An exposed β-strand edge offers backbone hydrogen bonds to any strand that can line up with it, but the partner must also accommodate the surrounding side chains. On this target, a DUF2141 domain-containing protein from Acidobacteriota, these include hydrophobic groups that invite burial and closely spaced acids and bases, where a charge that attracts one neighbour can repel the next.

Target sequence: MPMFAIALALVSLAQAPAKPVPPTAILKAALGGICTADFTVKDAGGKPVYAAMIHVRVRYGAFGIKRADLEVGTDSDGKARIEGLPEKARPLVYDIKKNGLEGSAEQDVEEKCQATFDVTIK

Starting minibinder, 66 residues: VKKEKGFEIEIKYKKNEFSASIEHPNVGYIEIRLYDPGGDPEETRKEIEKVLEKNLEEMKELAKAQ

In silico complex, binder last:
Amino acid sequence: MPMFAIALALVSLAQAPAKPVPPTAILKAALGGICTADFTVKDAGGKPVYAAMIHVRVRYGAFGIKRADLEVGTDSDGKARIEGLPEKARPLVYDIKKNGLEGSAEQDVEEKCQATFDVTIK
Amino acid sequence: VKKEKGFEIEIKYKKNEFSASIEHPNVGYIEIRLYDPGGDPEETRKEIEKVLEKNLEEMKELAKAQ
């Protein structure tokens, strides 16, 4: 009896990989500037943290009398973005929290108007 | 708290402090609190409502992509 050898050529009809979806957790602060902050939040094991709460207080206006408290929760990829930060302000201090774990980041918007942070919470 | 198509929206008005928050289970959570003690409360109210509208429109577009 003849043996049939069927060579299966795997043709990968891979469409181009879907481009990474931008963060869904975007806060448009509208504080009169164009500065931005992008975050990736991970736990100690390097796993992305969903719904980590990123908080920053922005003091602005004459003598720092005006303030805005901004808060955004990270998406399922552990990502978040804040837009519309002022171009002149004291350094911004970000506090990142989830379930008693904490991390931080700092942005001097006059030195770095567009910043990216990779934060580990512990 | 106002609920609309899976969104939970809250806006609070006080004399010198105004806040808005939006939550959607598939999009995310945002909150803005403005405090302007020397300003005109009516102008601060317009500011927080404008910010809320802008963020809600963006989150609605993201929810459609889900």
């Amino acid at each position: 009896m003849p043996m049939f050898a069927i060579a299966l050529a795997l043709v990968s009809l891979a469409q181009a990989p879907a481009k990474p979806v931008p963060p869904t957790a975007i806060l448009k602060a509208a504080l009169g500037g164009i500065c931005t902050a992008d975050f990736t939040v991970k736990d100690a094991g390097g796993k992305p943290v969903y719904a980590a709460m990123i908080h920053v207080r922005v003091r602005y206006g004459a003598f720092g009398i005006k303030r805005a408290d901004l808060e955004v929760g990270t998406d399922s990829d552990g990502k978040a973005r804040i837009e519309g930060l002022p171009e002149k302000a004291r350094p911004l201090v970000y506090d990142i929290k989830k379930n008693g774990l904490e991390g931080s980041a700092e942005q001097d918007v006059e030195e770095k108007c567009q910043a990216t942070f990779d934060v580990t919470i512990k | 708290v106002k609920k609309e198509k899976g969104f939970e929206i809250e806006i609070k008005y006080k004399k010198n402090e105004f806040s808005a928050s939006i939550e959607h289970p598939n999009v995310g959570y945002i909150e803005i609190r403005l405090y302007d003690p020397g300003g005109d409360p009516e102008e601060t109210r317009k500011e927080i409502e404008k910010v809320l509208e802008k963020n809600l429109e963006e989150m609605k577009e993201l929810a459609k992509a889900q």

The binder's fourth strand pairs with the target edge, with Y29, E31, R33 and Y35 making backbone hydrogen bonds to target G73, E71, D69 and R67, respectively. Between them, I30, I32 and L34 cover target L27, V72, L70 and A68, while the binder's helix lies against target K28 and T24. Residues belong to the binder unless marked as the target's.

Each trial modifies the incumbent, the best design so far. All structures and outcomes here are computed predictions, untested by experiment.

## Trial 1: Position 35

Y35->D is predicted to weaken binding greatly, so the starting design remains the incumbent. The tyrosine pairs with the backbone of target R67 and rests against that residue, whereas the aspartate variant cannot be placed reliably. Losing the ring and bringing an acid near target D69 may both contribute.

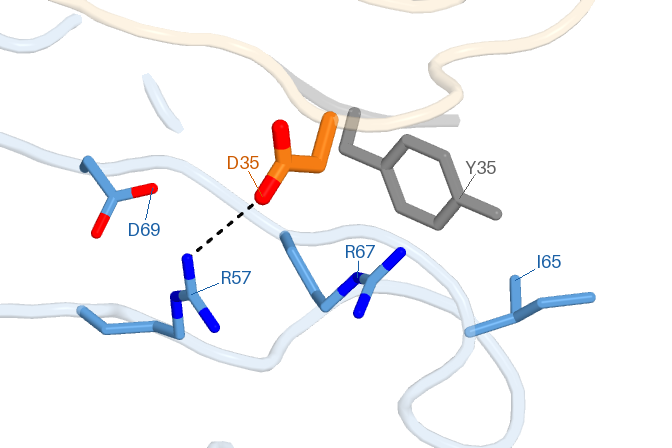
Y35->D is shown with the old side chain in gray, the new one in orange, and target R57, I65, R67 and D69 in blue. In every panel, a dashed line is a polar contact in that particular model; only those that persist from model to model count as bonds in the text.

## Trial 2: Positions 33, 51 and 55

With R33->Y, V51->L and N55->W, the modelled interaction gets much weaker. In the incumbent, R33 pairs with target D69, V51 grazes target K28 to A30, and N55 hydrogen-bonds to the backbone of target K28. The variant has no well-defined binding mode. Tryptophan may be too bulky to replace the small amide, but the three effects cannot be separated.

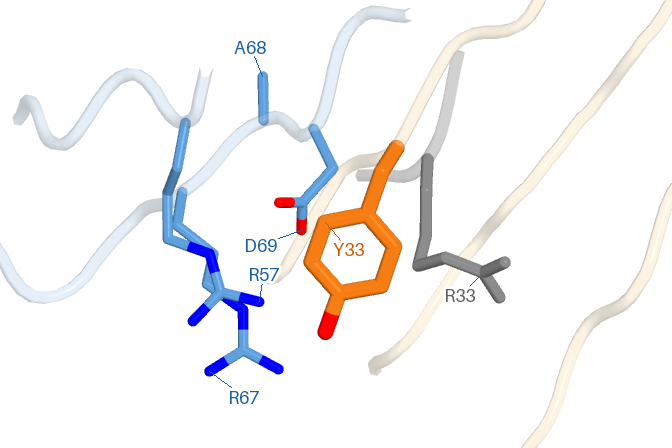
R33->Y is overlaid on the incumbent's pose near target R57, R67, A68 and D69.

## Trial 3: Position 58

E58->T leaves predicted binding about the same and is not kept. Threonine preserves this helix position's contact with target K28 and adds a hydrogen bond to it. A surface hydrogen bond competes with water, which may explain the lack of benefit.

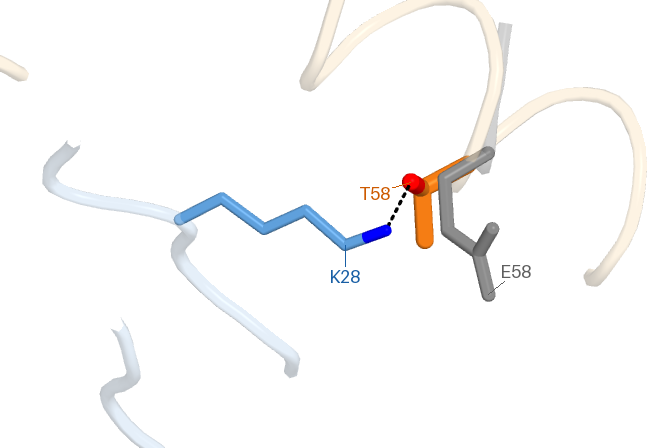
E58->T is shown beside target K28.

## Trial 4: Position 33

The modelled interaction is essentially unchanged by R33->K, and the incumbent stays. Lysine retains the positive charge, the backbone pairing and the packing against target D69. Elsewhere, D36 loses its salt bridge to target K66, suggesting that this ion pair contributes little.

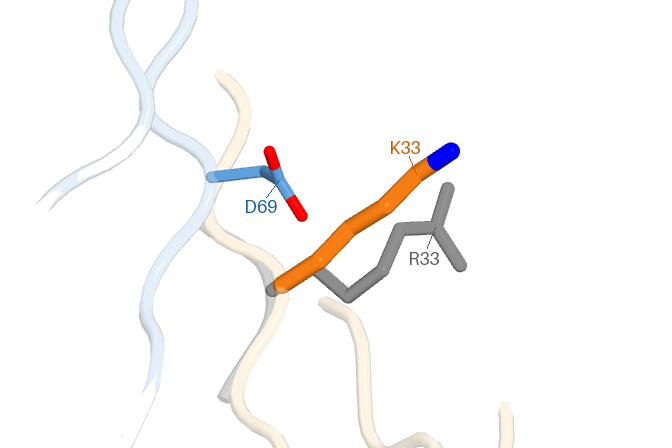
R33->K is shown opposite target D69.

## Trial 5: Position 35

Y35->E makes the modelled interaction far weaker. Glutamate keeps the backbone bond and packing with target R67 and gains a salt bridge to target R57, but it also sits close to the negative target D69. Both acids tried here fare poorly, consistent with repulsion, loss of the broad aromatic surface, or both.

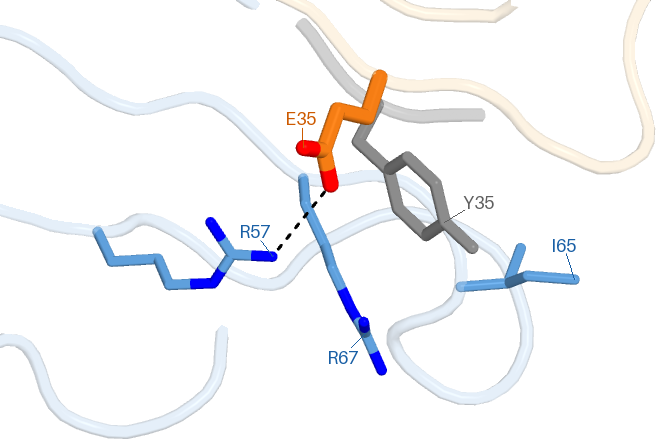
Y35->E appears among target R57, I65 and R67.

## Trial 6: Position 55

N55->E is predicted to weaken binding sharply. Asparagine lies against target K28 and hydrogen-bonds to its backbone, and with glutamate no dependable complex emerges. An amide can donate a hydrogen bond and a carboxylate cannot, so this single substitution suggests that the helix relies on a short, neutral, precisely placed polar group.

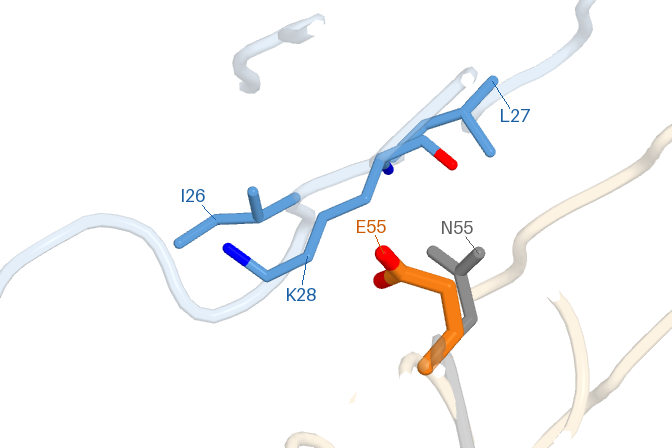
N55->E is overlaid on the incumbent's pose beside target I26, L27 and K28.

## Trial 7: Positions 33, 37 and 58

Combining R33->K, P37->L and E58->A gives a much weaker modelled interaction. The three positions keep their contacts with target D69, I65 (still marginal) and K28, respectively. Y35 gains a hydrogen bond to target D69, while D36 loses both its packing and its salt bridge with target K66. R33->K was neutral alone, which points to the other substitutions or the combination, but the contacts do not explain so large a loss.

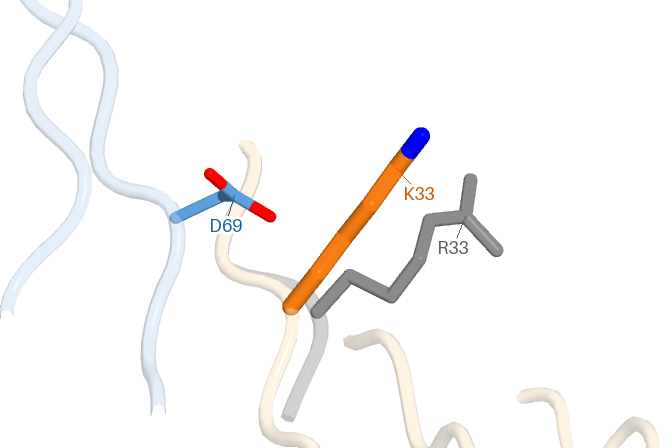
R33->K is shown at target D69, with the old binder overlaid on the new pose.

## Trial 8: Position 37

The modelled interaction gets weaker with P37->F. The loop proline only brushes target I65, whereas phenylalanine leans on target R67. Y35 gains a hydrogen bond to target D69, and E47 contacts target Y60 and replaces D36 as the salt-bridge partner of target K66. These gains do not account for the decline, which may reflect a cost of fitting a large hydrophobic group into the loop.

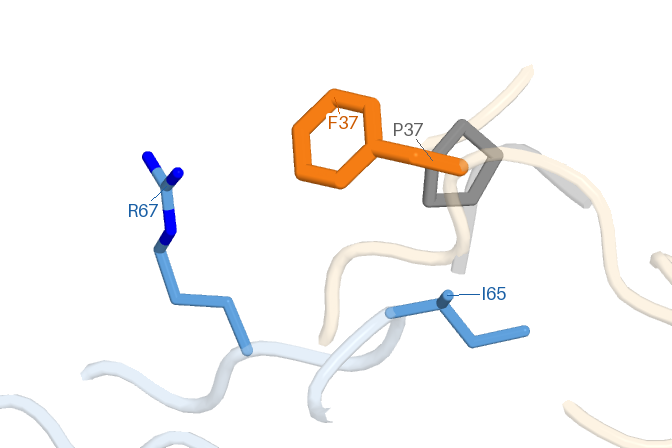
P37->F is shown near target I65 and R67.

## Trial 9: Positions 33, 37 and 54

Together, R33->K, P37->D and K54->I are predicted to strengthen binding, and this variant becomes the incumbent. D37 forms a salt bridge with target R67, and K33 keeps its backbone bond to target D69 but loses the packing. I54 still contacts target K28, now without a like charge, and E58 gains a salt bridge to that lysine. Y35 adds packing and a hydrogen bond with target D69, while D36 lets go of target K66. Better charge matching is a plausible cause, though no substitution can take sole credit.

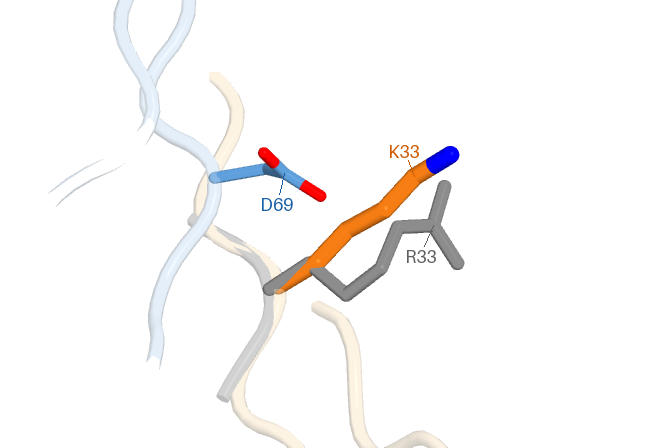
R33->K is shown next to target D69.

## Trial 10: Position 54

I54->Y makes no appreciable difference to predicted binding, so isoleucine stays. Either side chain rests against target K28. V27 gains a backbone bond to target A25, perhaps offsetting the loss of the L34 contact with target A68 and the E58 salt bridge to target K28.

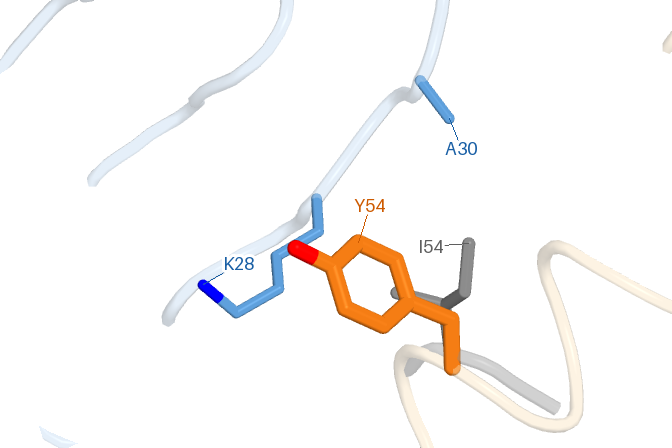
I54->Y appears beside target K28 and A30.

## Trial 11: Positions 31, 51 and 55

A far weaker modelled interaction follows from E31->K, V51->W and N55->L. Lysine could in principle relieve the repulsion between E31 and target E71, but the variant's placement is too uncertain to tell. Leucine cannot make the N55 side-chain hydrogen bond to target K28, and tryptophan may crowd target K28 to A30, which V51 only skims.

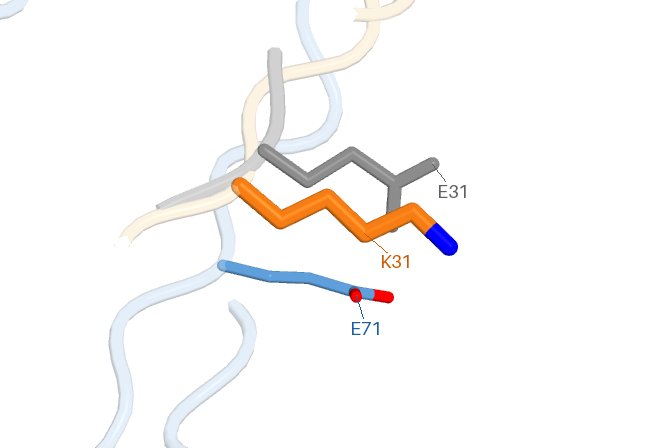
E31->K is shown opposite target E71.

## Trial 12: Positions 26, 30 and 35

N26->Q, I30->E and Y35->Q are together predicted to weaken binding severely, leaving no trustworthy binding geometry. In the incumbent, the loop residue N26 hardly reaches target T24, but I30 covers target L27 and V72, and Y35 engages target R67 and D69. Putting a charge on the hydrophobic patch and removing the ring are both likely liabilities, though neither is isolated here.

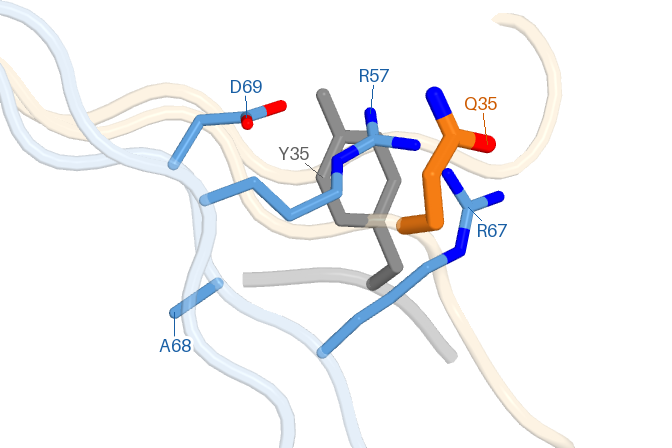
Y35->Q is overlaid on the incumbent's pose among target R57, R67, A68 and D69.

## Trial 13: Position 62

With L62->I, the modelled interaction gets stronger, and the substitution joins the incumbent. Both isomers sit on the helix against target T24, so the contacts do not explain the gain. Branching closer to the backbone may give a snugger fit.

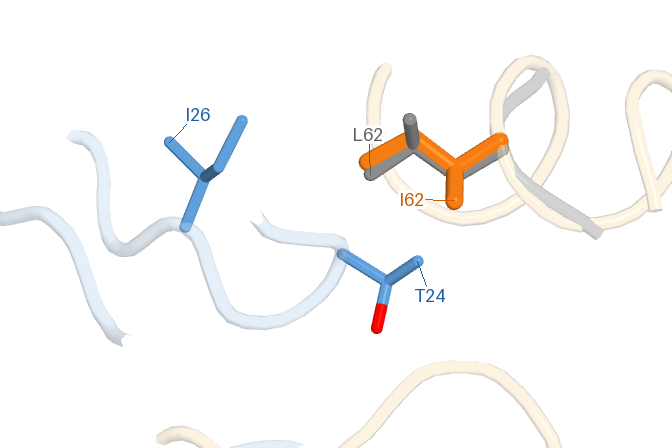
L62->I is shown with target T24 and I26.

## Trial 14: Positions 4, 30 and 51

Predicted binding holds steady under E4->I, I30->V and V51->I, and none is carried forward. Position 4, on the first strand, has no persistent target contact in either form. V30 keeps target L27 but no longer reaches target V72, and I51 remains at the fringe of target K28 to A30. Modest aliphatic exchanges appear tolerable at positions 30 and 51, at least in combination.

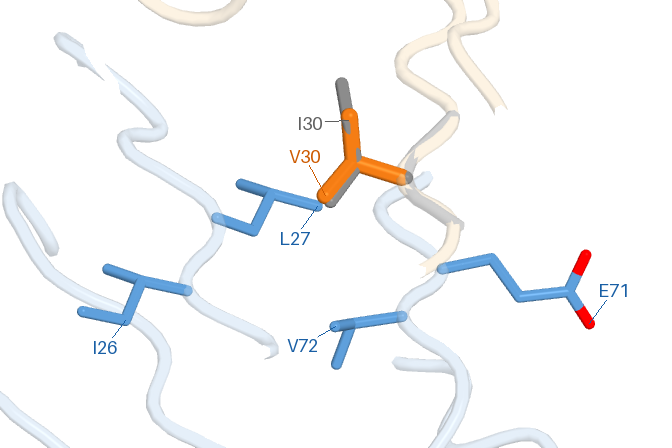
I30->V appears among target I26, L27, E71 and V72.

## Trial 15: Positions 27, 32 and 58

The modelled interaction becomes much weaker with V27->H, I32->K and E58->D. H27 loses the backbone hydrogen bond and close contact with target T24. K32 keeps target L70 but leaves target L27 and bonds to the backbone of target A29. D58 preserves the salt bridge to target K28. Although P25 and I62 gain contacts with target Y50 and I26, respectively, Y35 loses its backbone bond to target R67. One reading is that a charge on the strand's hydrophobic face disturbs the pairing, but the other substitutions may share responsibility.

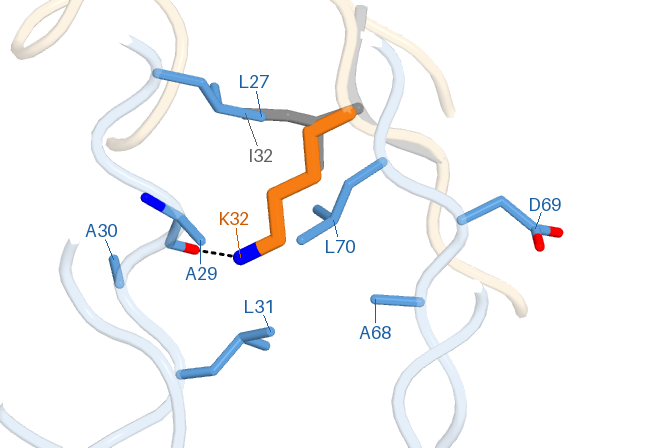
I32->K is shown with nearby target residues, including L27, A29 and L70.

## Trial 16: Positions 37, 55 and 62

D37->I, N55->Q and I62->H are jointly predicted to weaken binding by a wide margin. I37 touches target R67 without a salt bridge, and H62 only grazes target P23 and T24. Q55 bonds to the backbone of target I26 and K28, but its packing shifts from target K28 to L27. L34 gains contact with target Y60, and K33 loses its packing with target D69. Retaining an amide at position 55 is thus not enough in this combination.

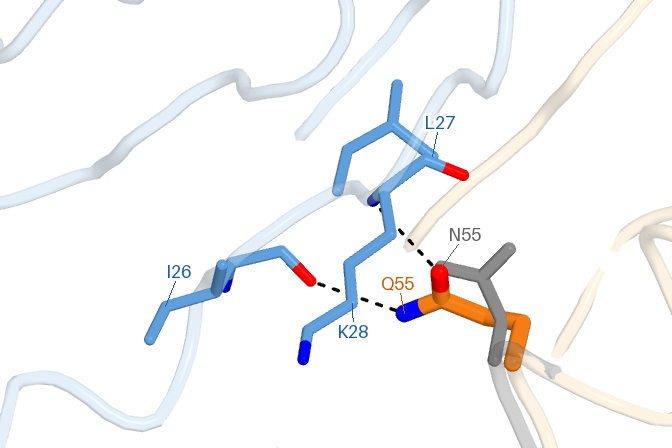
N55->Q is shown beside target I26, L27 and K28.

## Trial 17: Position 31

E31->A leaves the modelled interaction about as strong as before, and the incumbent stands. Alanine keeps the backbone bond to target E71 and removes the like-charge pairing. Y35 gains a hydrogen bond to target R57, while K33 loses its packing with target D69. The apparent repulsion probably costs little, perhaps because water screens it.

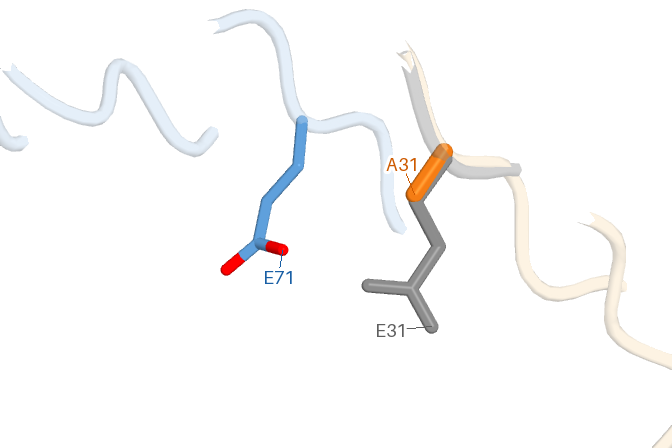
E31->A is shown across from target E71.

## Trial 18: Positions 33, 51 and 55

With K33->H, V51->W and N55->W, predicted binding is far weaker. In the incumbent, K33 pairs with target D69, V51 skirts target K28 to A30, and N55 bonds to the backbone of target K28. The variant cannot be positioned with confidence. Two tryptophans a helical turn apart may hold the helix away from the target, although an effect of the histidine cannot be excluded.

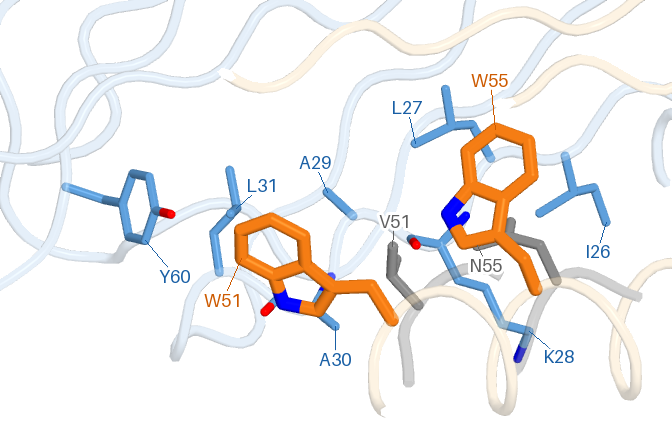
N55->W and V51->W are overlaid on the incumbent's pose near target I26 to L31 and Y60.

## The final design

The best design is the incumbent from trial 13, carrying R33->K, P37->D, K54->I and L62->I. Its interface is modelled with confidence, and its predicted binding is far stronger than that of the starting design.

Final sequence: VKKEKGFEIEIKYKKNEFSASIEHPNVGYIEIKLYDDGGDPEETRKEIEKVLEINLEEMKEIAKAQ

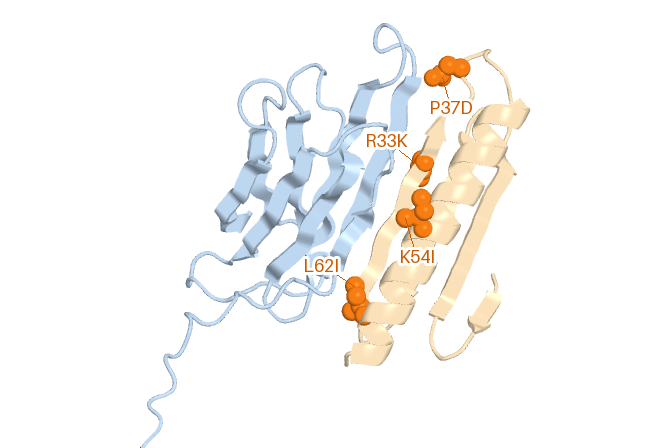
The final complex is shown with the target in pale blue, the binder in pale orange and the side chains that differ from the start as orange spheres.

## What this target wants from a binder

The predictions favor a strand whose positions 29, 31, 33 and 35 pair with the target backbone from G73 to R67, with aliphatic side chains at 30, 32 and 34 covering the patch around target L27 and L70. Position 31 accepts glutamate or alanine, and 33 accepts arginine or lysine. Position 35 favors tyrosine, which spans target R67 and D69.

On the helix, the predictions favor asparagine at 55, bonded to the backbone of target K28, and isoleucine at 62, against target T24. Isoleucine or tyrosine at 54 and aspartate at loop position 37 appear to suit target K28 and R67, respectively, though the benefits of these two positions are not separated. In the final model, E43 and E58 also form salt bridges to target K66 and K28, and E47 hydrogen-bonds to target Y60.

The clearest things to avoid are an acid at 35 and the loss of N55, since every variant with either has much weaker predicted binding. Phenylalanine at 37 is also disfavored. Charges at 30 or 32 and tryptophan at 51 look risky, although that evidence comes only from combined substitutions.